Substitutions in an antibody Fv directed against a Streptomyces Mrr domain protein

The starting design is an antibody Fv that sits mainly on two loops of its target, a type IV restriction endonuclease Mrr domain-containing protein from Streptomyces. All structures and outcomes described here are computed predictions, and none is measured.

Target sequence: MRARGGVIENPASSSKTMNALLRREGCTNVTVQGGHGDRGIDVSGLTSDGRRLVVQCKRFAPYLNITSPDMQKFVGAAKVLHSAEVALFVATCPFTSEALHIAAETGITVVHRGLLEQWSAGEPLEVLQ

Starting Fv: VH: QVQLQESGPGLVKPSETLSLTCTVSGFSVKNYNWHWVRQAPGKGLEWLGVINMMRDTEYNTPFTSRLTISVDTSKNQFSLKLSSVTAADTAVYYCARQDDNVLLHWGQGTLVTVSS VL: EIVLTQSPDFQSVTPKEKVTITCRASQSVGKRLHWYQQKPDQSPKLLIKHASTLQSGIPSRFSGSGSGTDFTLTINSLEAEDAATYYCQQDGGESPTFGQGTKLEIK

Predicted starting complex, target first:
């Protein structure tokens, strides 16, 4: 029983899950970063209509939050280093109001726990359409 | 002018439940993560647990069966209940507000003695 | 559980001298290591967050360094008010843990 203990890996915290979800949305060239440099992203690819896509996944324990420094770092990586047209920040731990504000101001899509659950269940993620 | 203030009985009998409340001013309790940390006399700091903004709780492993942390948004308070106490639970108990993922604001601490 | 081991447990130091306190983690915590000061009968006070970032309002004589498993708190030109116990704390694992503390006395 490989799942003994009643725990299935959280799909949100798995690069396999991100790869699967993005491919379901028609994304191509999906590349999971293998720890080769710290360019501030975990996944890159192209949307079905050819926009450059980057994704940051944070698998923090529930007692940690996504903070404004975390978001600012991703903004730099997504917008400056990778020139991303679509940038997703995915986490199941809470986001601070300051982090959410920065995301809104800079065009980062926050995929919080609720949205990720809907997306995983089959709802399309609007920004990828 | 953030203020966290612990309150509750200073003396608890063995086998009973230790119950503490942290009253928060300067911040809405629903918007942050809140921790309890204790310190036995002459000893180091021991993390007890946390309640996050989504009301998930996480407890230090030795306490998972005895510890409950909860929030009361109407009173702007969060609370600790530690059941089945022994003399080993005698400590100063601190509440703390998490900011930037660190414990930035701490209460003054309250000594709870477990004794017959 | 990630164990933090501080060194030394106790140190008596002359004012204006430099003090170095170390913290070693049993597993890598990246830069998720924080330093607190606790004076007698007071609550802990955050000094350094994320290994090396000085908290607002903390004197510049305090500094932190390190990454992974080995971390250092440095106090340059000690002041009498720096007599306290110093704790490291990590949040890079499943649960936060604290080091055992370093008590600093000033002659």
């Amino acid at each position: 029983m490989r799942a003994r203990g009643g725990v299935i890996e959280n799909p949100a915290s798995s690069s396999k899950t991100m790869n699967a979800l993005l491919r379901r949305e028609g994304c191509t060239n999906v590349t999971v970063q293998g720890g080769h440099g710290d360019r501030g992203i975990d996944v890159s690819g192209l949307t079905s209509d050819g926009r450059r896509l980057v994704v940051q996944c944070k698998r923090f324990a529930p007692y940690l939050n996504i903070t404004s420094p975390d978001m600012q770092k991703f903004v730099g990586a997504a917008k400056v280093l990778h020139s991303a047209e679509v940038a997703l920040f995915v986490a199941t731990c809470p986001f601070t109001s300051e982090a959410l504000h920065i995301a809104a101001e800079t065009g980062i899509t926050v995929v919080h726990r609720g949205l990720l659950e809907q997306w995983s269940a089959g709802e399309p993620l609007e920004v990828l359409q | 002018q953030v203020q966290l203030q612990e309150s509750g009985p200073g003396l608890v009998k063995p086998s009973e439940t230790l119950s503490l409340t942290c009253t928060v001013s300067g911040f809405s309790v629903k918007n942050y993560n809140w921790h309890w940390v204790r310190q036995a006399p002459g000893k180091g700091l021991e993390w007890l647990g946390v309640i996050n903004m989504m009301r998930d709780t996480e407890y230090n492993t030795p306490f998972t069966s005895r510890l409950t942390i909860s929030v009361d948004t109407s009173k702007n308070q969060f609370s600790l209940k530690l059941s089945s106490v022994t003399a080993a639970d005698t400590a100063v108990y601190y509440c703390a507000r998490q900011d930037d993922n660190v414990l930035l604001h701490w209460g003054q601490g309250t000594l709870v003695t477990v004794s017959s | 559980e990630i164990v933090l081991t501080q060194s030394p447990d106790f140190q008596s130091v002359t004012p204006k001298e430099k003090v170095t306190i170390t913290c070693r983690a049993s597993q890598s915590v990246g830069k998720r290591l924080h330093w607190y000061q606790q004076k007698p009968d007071q609550s802990p006070k955050l000094l350094i967050k994320h290994a090396s970032t000085l908290q607002s309002g903390i004197p510049s004589r305090f500094s932190g360094s390190g990454s992974g498993t080995d971390f250092t708190l440095t106090i340059n030109s000690l002041e009498a008010e720096d007599a306290a116990t110093y704790y490291c704390q990590q949040d890079g694992g499943e649960s936060p843990t604290f080091g055992q503390g370093t008590k600093l006395e000033i002659k």

Numbering is sequential along each chain. Antibody residues are marked heavy or light, and all others belong to the target.

Target Tyr63 lies against heavy Val50, light Asp91 and light Pro96. Heavy Asn33 and heavy Gln98 hydrogen-bond to its backbone, and the backbones of light Asp91 and light Gly93 also bond to it. Heavy Asn33 and heavy Asn101 hold Asn65, while heavy Asn52 bonds to the backbone of Pro62. Heavy residues 52 to 54 cover Pro94 in the second loop, and heavy Asp56 forms a salt bridge with Arg113 on a helix. Each mutant is made from and compared with the template, the best design up to that point.

1. Light p.Glu94Asp and light p.Ser95Asp alter two CDR-L3 residues that graze Tyr63, the glutamate also brushing Ala61. The mutant ranks far lower, and the template is kept. No reliable binding mode emerges. Adjacent aspartates may disturb the loop whose backbone holds Tyr63, although the slight original contacts do not explain so large an effect.

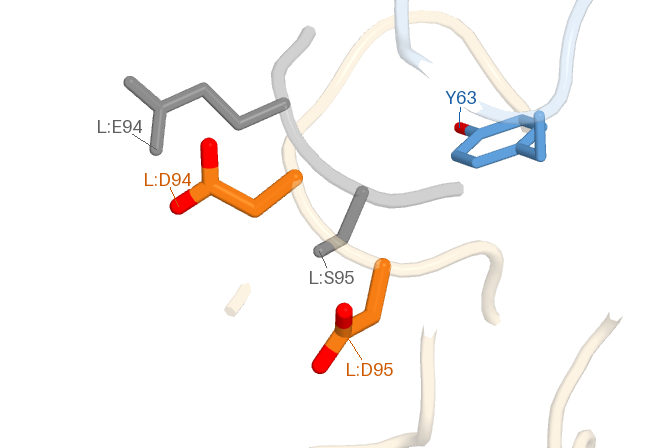
Light p.Glu94Asp and p.Ser95Asp beside Tyr63, with old side chains gray, new ones orange and target residues blue. Only one of the repeated predictions is pictured each time, with dashes for its possible hydrogen bonds; the text follows the consensus of the predictions, so the two can differ.

2. Heavy p.Met54Tyr puts an aromatic ring in CDR-H2, where methionine rests on Pro94 and Arg113. Predicted affinity is essentially unchanged, so the template stays. Tyrosine keeps both contacts and reaches Cys93, suggesting that there is room for a ring but little to gain from it in this background.

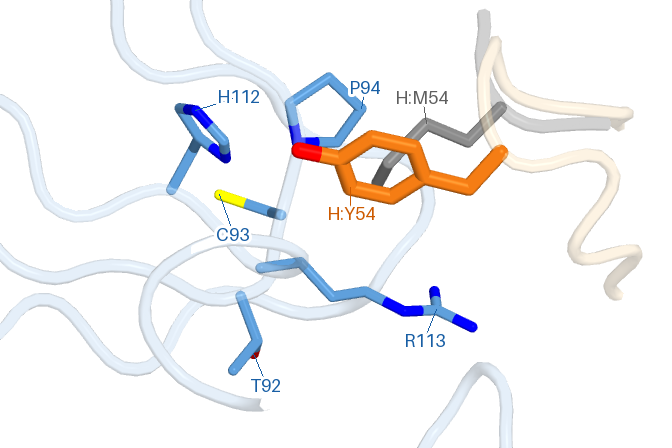
Heavy p.Met54Tyr with target Cys93, Pro94 and Arg113.

3. Heavy p.Val50Leu enlarges a side chain lying against Tyr63, and heavy p.Asn101His replaces a CDR-H3 residue that touches Leu64 and Asn65 and bonds to the latter's backbone. The pair is predicted to destabilize the complex severely and is dropped. The Fv cannot be placed with confidence. Crowding of Tyr63 or loss of the backbone bond could each be responsible.

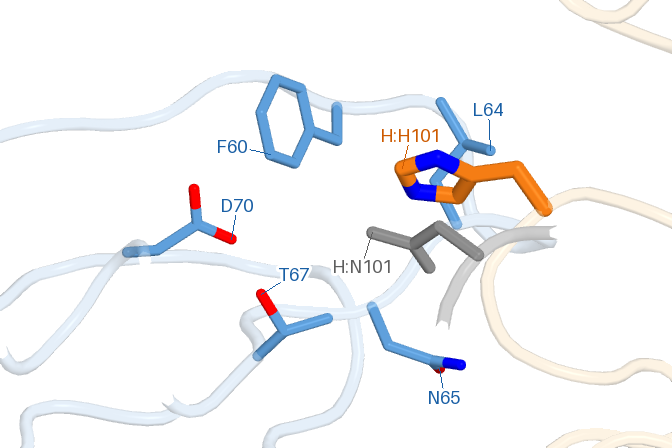
Heavy p.Asn101His near target Leu64, Asn65 and Thr67.

4. Heavy p.Asp56Leu replaces the salt-bridge partner of Arg113, while heavy p.Asp100Lys reverses a charge at the edge of Thr67 and Pro69. Predicted affinity decreases sharply, and neither substitution is kept. The resulting pose is uncertain. Leucine cannot pair with arginine, which is a plausible cause, but the lysine may also contribute.

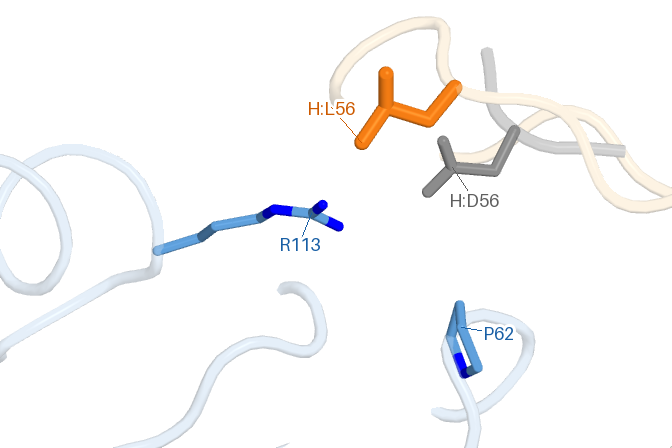
Heavy p.Asp56Leu with target Pro62 and Arg113.

5. Light p.Arg32Val exchanges a long, charged CDR-L1 side chain resting on Phe60 for a short, branched one. This mutant ranks far worse and is discarded. Its contacts cannot be assigned reliably. Valine probably lacks the reach to cover this hydrophobic patch, and the lost positive charge may matter too.

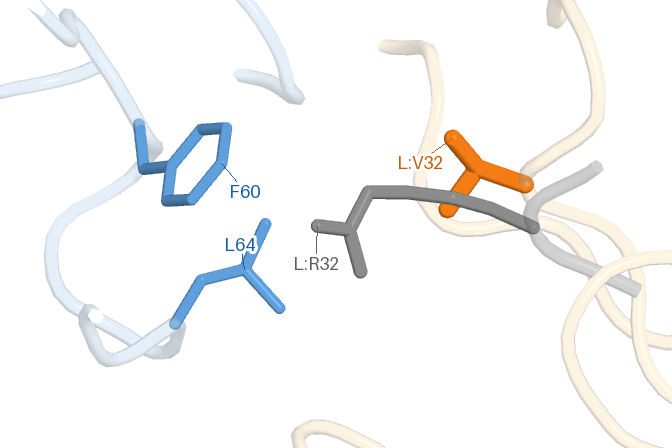
Light p.Arg32Val with target Phe60 and Leu64.

6. Heavy p.Met54Trp enlarges the residue over Pro94 and Arg113, and light p.Gly93Val adds a side chain where the backbone bonds to Tyr63. The combination ranks far below the template, which stands. No dependable pose is obtained. Glycine allows backbone angles that valine resists, so CDR-L3 may be distorted, although the tryptophan's effect is not separated.

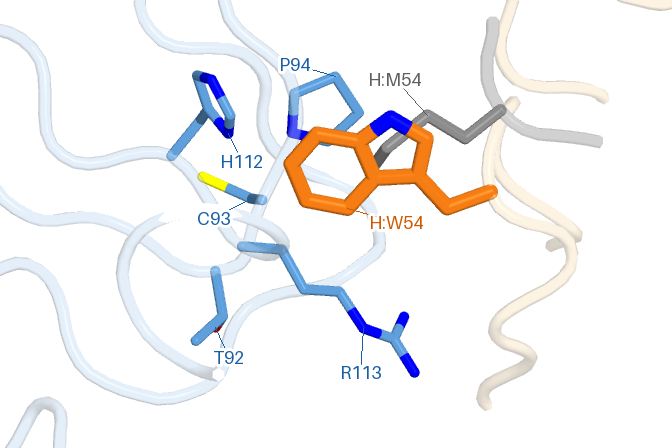
Heavy p.Met54Trp near target Cys93, Pro94 and Arg113.

7. Heavy p.Met54Trp, at the same Pro94 and Arg113 contact, is now paired with light p.Asp91Lys, where aspartate lies against Tyr63 and Leu64 and bonds to Tyr63 through its backbone. Predicted affinity decreases greatly, and both are set aside. The binding mode is again unresolved. A long, cationic side chain may fit poorly beside Tyr63, but the tryptophan shared with mutant 6 cannot be excluded as a cause.

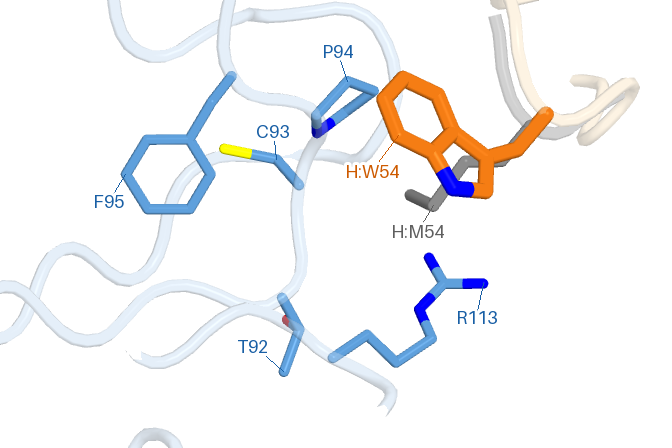
Heavy p.Met54Trp laid onto the template's pose, near target Pro94, Phe95 and Arg113.

8. Light p.Asp91Asn converts the carboxylate beside Tyr63 and Leu64 into an amide of similar size. Predicted affinity increases, and this mutant becomes the template. Asparagine retains the same packing and backbone bond, so the likely benefit is that a neutral group costs less to bury against aromatic and aliphatic side chains. In the new template, light Arg32 rests on Leu64 and light Glu94 on Arg4.

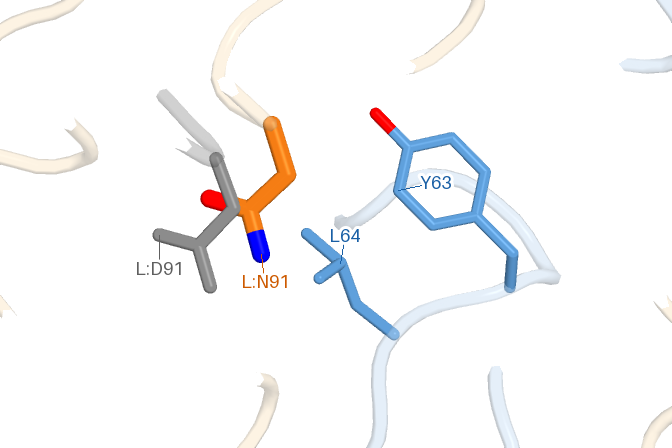
Light p.Asp91Asn with target Tyr63 and Leu64.

9. Light p.Arg32Lys and light p.Glu94Asp preserve charge while shortening the side chains that meet Leu64 and Arg4, respectively. The mutant ranks lower and is not retained. Lysine only skims Phe60 and Leu64, and aspartate leaves Arg4 for a marginal contact with Tyr63. Reduced reach at either position could account for the result.

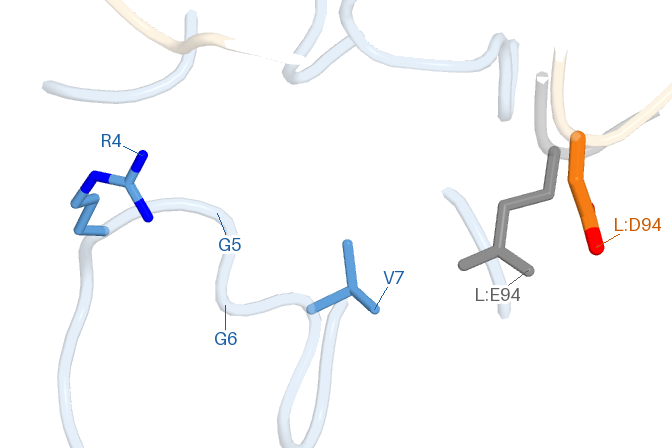
Light p.Glu94Asp with target residues Arg4 to Val7.

10. Light p.Glu94Asp is made alone, shortening the residue that lies against Arg4. It ranks about level with the template, which remains in place. Aspartate again makes only a glancing contact with Tyr63. The Arg4 contact therefore appears dispensable, and the decline in mutant 9 probably comes from the lysine, implying that positive charge alone is insufficient at light position 32.

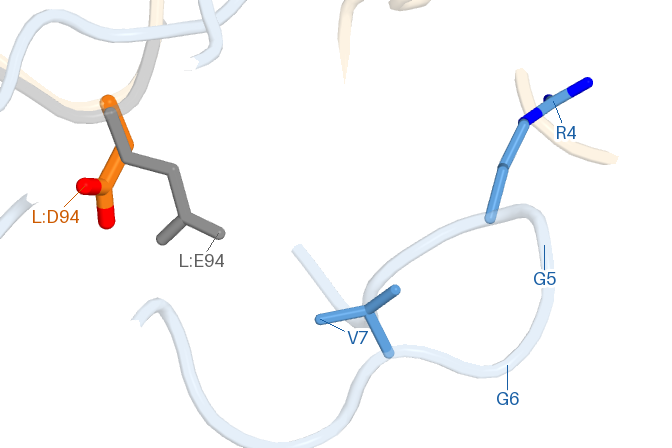
Light p.Glu94Asp near target Arg4, Gly5, Gly6 and Val7.

11. Heavy p.Asn101His and light p.Arg32Glu change two residues touching Leu64, the asparagine also bonding to the Asn65 backbone. Together they are predicted to destabilize the complex strongly, and neither is adopted. No trustworthy pose results. The charge reversal is suspect given mutants 5 and 9, but the histidine also appears in mutant 3, and both may contribute.

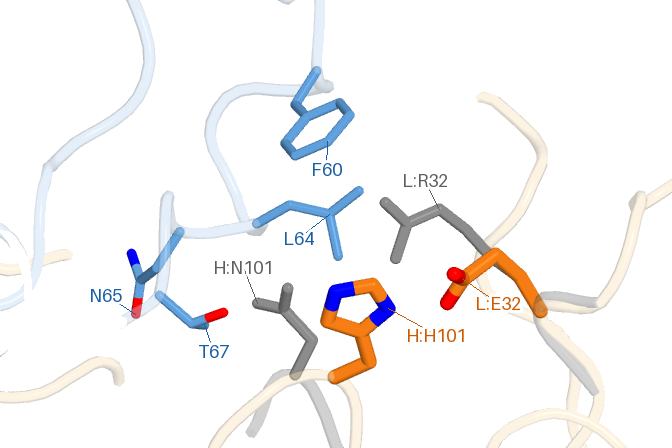
Heavy p.Asn101His and light p.Arg32Glu laid onto the template's pose, with target Phe60, Leu64, Asn65 and Thr67.

12. Heavy p.Met54Tyr is combined with heavy p.Glu58Phe in CDR-H2. The methionine now covers Cys93, Pro94 and Arg113, whereas the glutamate scarcely reaches Val7. The mutant ranks higher, and both substitutions enter the template. Tyrosine keeps the same partners, and phenylalanine settles against Pro62. Aromatic rings pair well with proline, and the tyrosine is neutral in mutant 2, so the new contact is a plausible explanation, although phenylalanine is not tested alone.

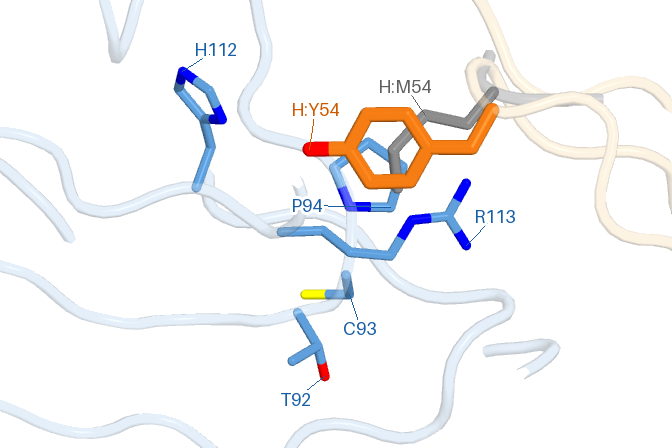
Heavy p.Met54Tyr with target Thr92 to Pro94, His112 and Arg113.

13. Heavy p.Tyr54Leu replaces the ring over Cys93, Pro94 and Arg113, and heavy p.Asp56Ser replaces the carboxylate paired with Arg113. Predicted affinity decreases, leaving the template as it is. Leucine touches only Pro94, serine makes no persistent contact, and heavy Asn52 loses its bond to the Pro62 backbone. Releasing Arg113 from both positions probably loosens CDR-H2 as a whole.

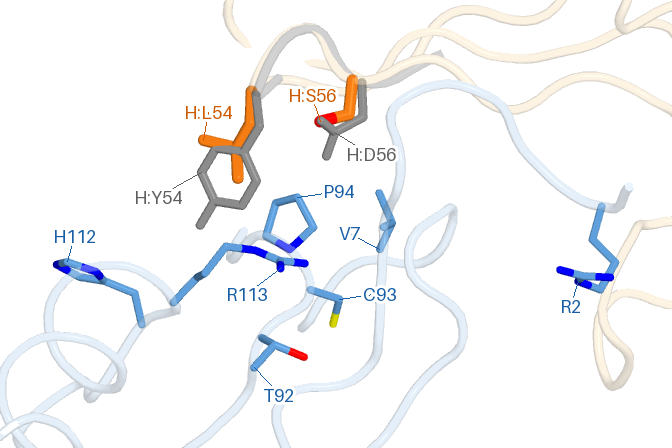
Heavy p.Tyr54Leu and p.Asp56Ser near target Cys93, Pro94 and Arg113.

14. Heavy p.Phe58Ile changes the residue resting on Pro62, and heavy p.Gln98Val replaces a CDR-H3 residue that bonds to the Tyr63 backbone. The pair is predicted to stabilize the complex and is carried forward. Isoleucine contacts both Pro62 and Tyr63, while valine gives up the hydrogen bond and just brushes Asn65. Better hydrophobic enclosure of Tyr63 may outweigh the lost bond, but the two contributions cannot be separated.

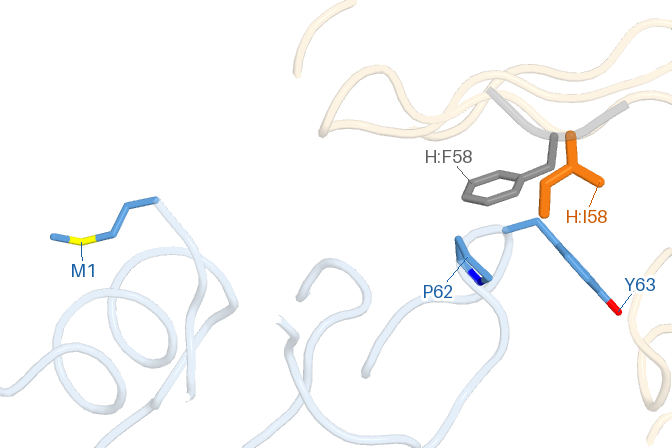
Heavy p.Phe58Ile with target Met1, Pro62 and Tyr63.

15. Heavy p.Asn33Trp alters the CDR-H1 residue that bonds to Asn65 and the Tyr63 backbone, and heavy p.Ile58Trp enlarges the side chain against Pro62 and Tyr63. The mutant ranks much worse, and the template is retained. Heavy Trp33 lies on Asn65 and Pro94 without either hydrogen bond, while heavy Trp58 keeps the isoleucine's partners and adds Arg4. The extra packing apparently cannot replace the polar contacts, and bulk at either site may add strain.

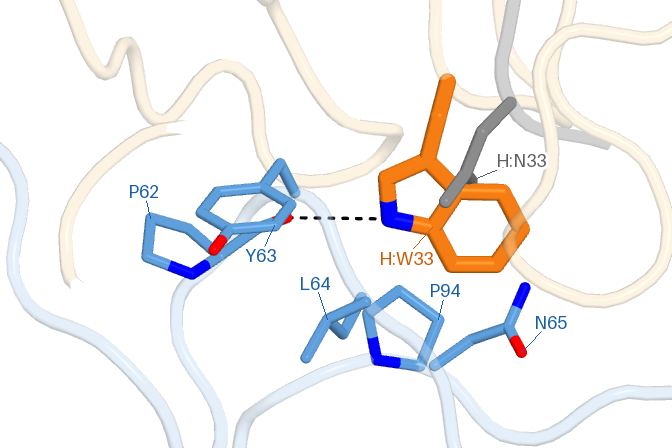
Heavy p.Asn33Trp with target Pro62 to Asn65 and Pro94.

16. Heavy p.Tyr54Met and light p.Asn91Asp restore two starting residues, the first over Cys93, Pro94 and Arg113 and the second against Tyr63 and Leu64. Predicted affinity decreases steeply, and the reversions are rejected. Both positions keep their partners, and heavy Asp56 and heavy Asn101 even gain packing against Pro62 and Asn65, respectively, so contacts do not explain the result. Mutants 2 and 8 point to the restored charge as the likelier cause, although tyrosine may matter more in this background.

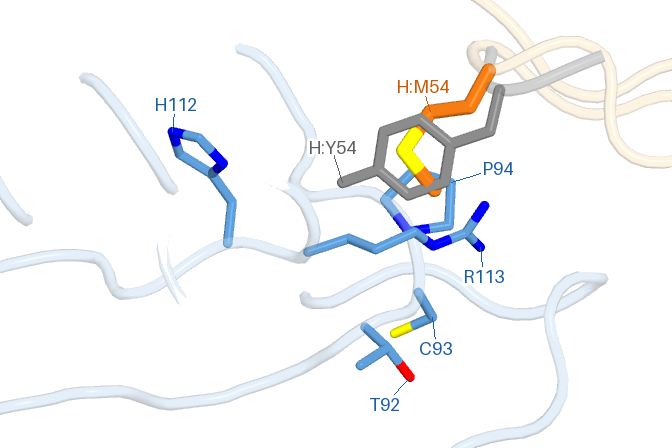
Heavy p.Tyr54Met with target Cys93, Pro94 and Arg113.

17. Heavy p.Asn33Pro replaces the amide bonded to Tyr63 and Asn65, and heavy p.Tyr54Trp enlarges the ring over Cys93, Pro94 and Arg113. This mutant ranks worse and is not kept. Proline touches Asn65 but forms neither hydrogen bond, while tryptophan keeps the tyrosine's contacts and extends to Thr92. As in mutant 15, the missing bonds are the probable cause, though neither substitution is isolated.

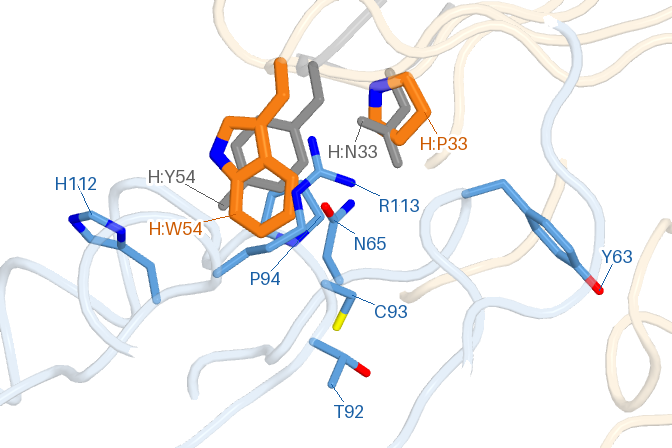
Heavy p.Tyr54Trp and p.Asn33Pro near target Tyr63, Asn65, Thr92, Pro94 and Arg113.

The best design overall is mutant 14, which carries heavy p.Met54Tyr, heavy p.Glu58Ile, heavy p.Gln98Val and light p.Asp91Asn relative to the start. It ranks far higher than the starting Fv, and its interface is predicted with confidence.

Final Fv: VH: QVQLQESGPGLVKPSETLSLTCTVSGFSVKNYNWHWVRQAPGKGLEWLGVINMYRDTIYNTPFTSRLTISVDTSKNQFSLKLSSVTAADTAVYYCARVDDNVLLHWGQGTLVTVSS VL: EIVLTQSPDFQSVTPKEKVTITCRASQSVGKRLHWYQQKPDQSPKLLIKHASTLQSGIPSRFSGSGSGTDFTLTINSLEAEDAATYYCQQNGGESPTFGQGTKLEIK

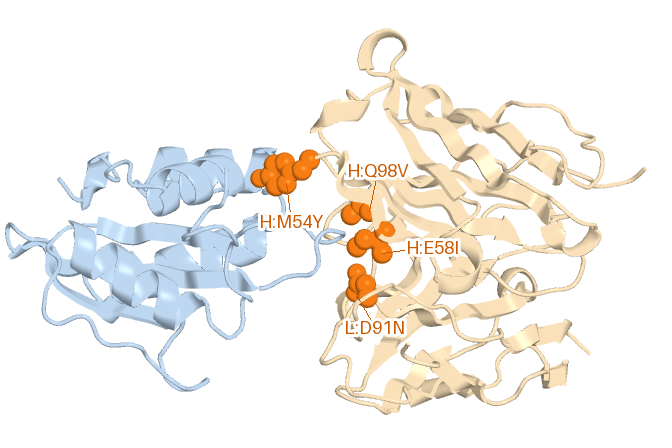
The whole final complex, with the target pale blue, the Fv pale orange and side chains that differ from the start as orange spheres.

The predictions favor a binder that encloses target Tyr63 in uncharged residues while hydrogen-bonding to the surrounding loop. Heavy Val50, heavy Ile58 and light Pro96 supply compact hydrophobic packing, with the isoleucine also covering Pro62. Light Asn91 and light Gly93 provide backbone bonds, and the neutral amide at light position 91 is the one gain traced to a single substitution. Asparagines at heavy positions 33, 52 and 101 suit the polar groups of Pro62, Tyr63 and Asn65, whereas the bond from heavy Gln98 can be given up, at least alongside heavy Ile58.

Around this core, the predictions favor arginine at light position 32 against Leu64, a side chain such as tyrosine at heavy position 54 that spans Pro94 and Arg113, and aspartate at heavy position 56 to pair with Arg113. They disfavor charge at light position 91 and shorter side chains at light position 32. On the evidence of paired substitutions only, they also disfavor replacing light Gly93, abandoning the Arg113 salt bridge, or trading the asparagines at heavy positions 33 and 101 for rings, even where a ring adds packing.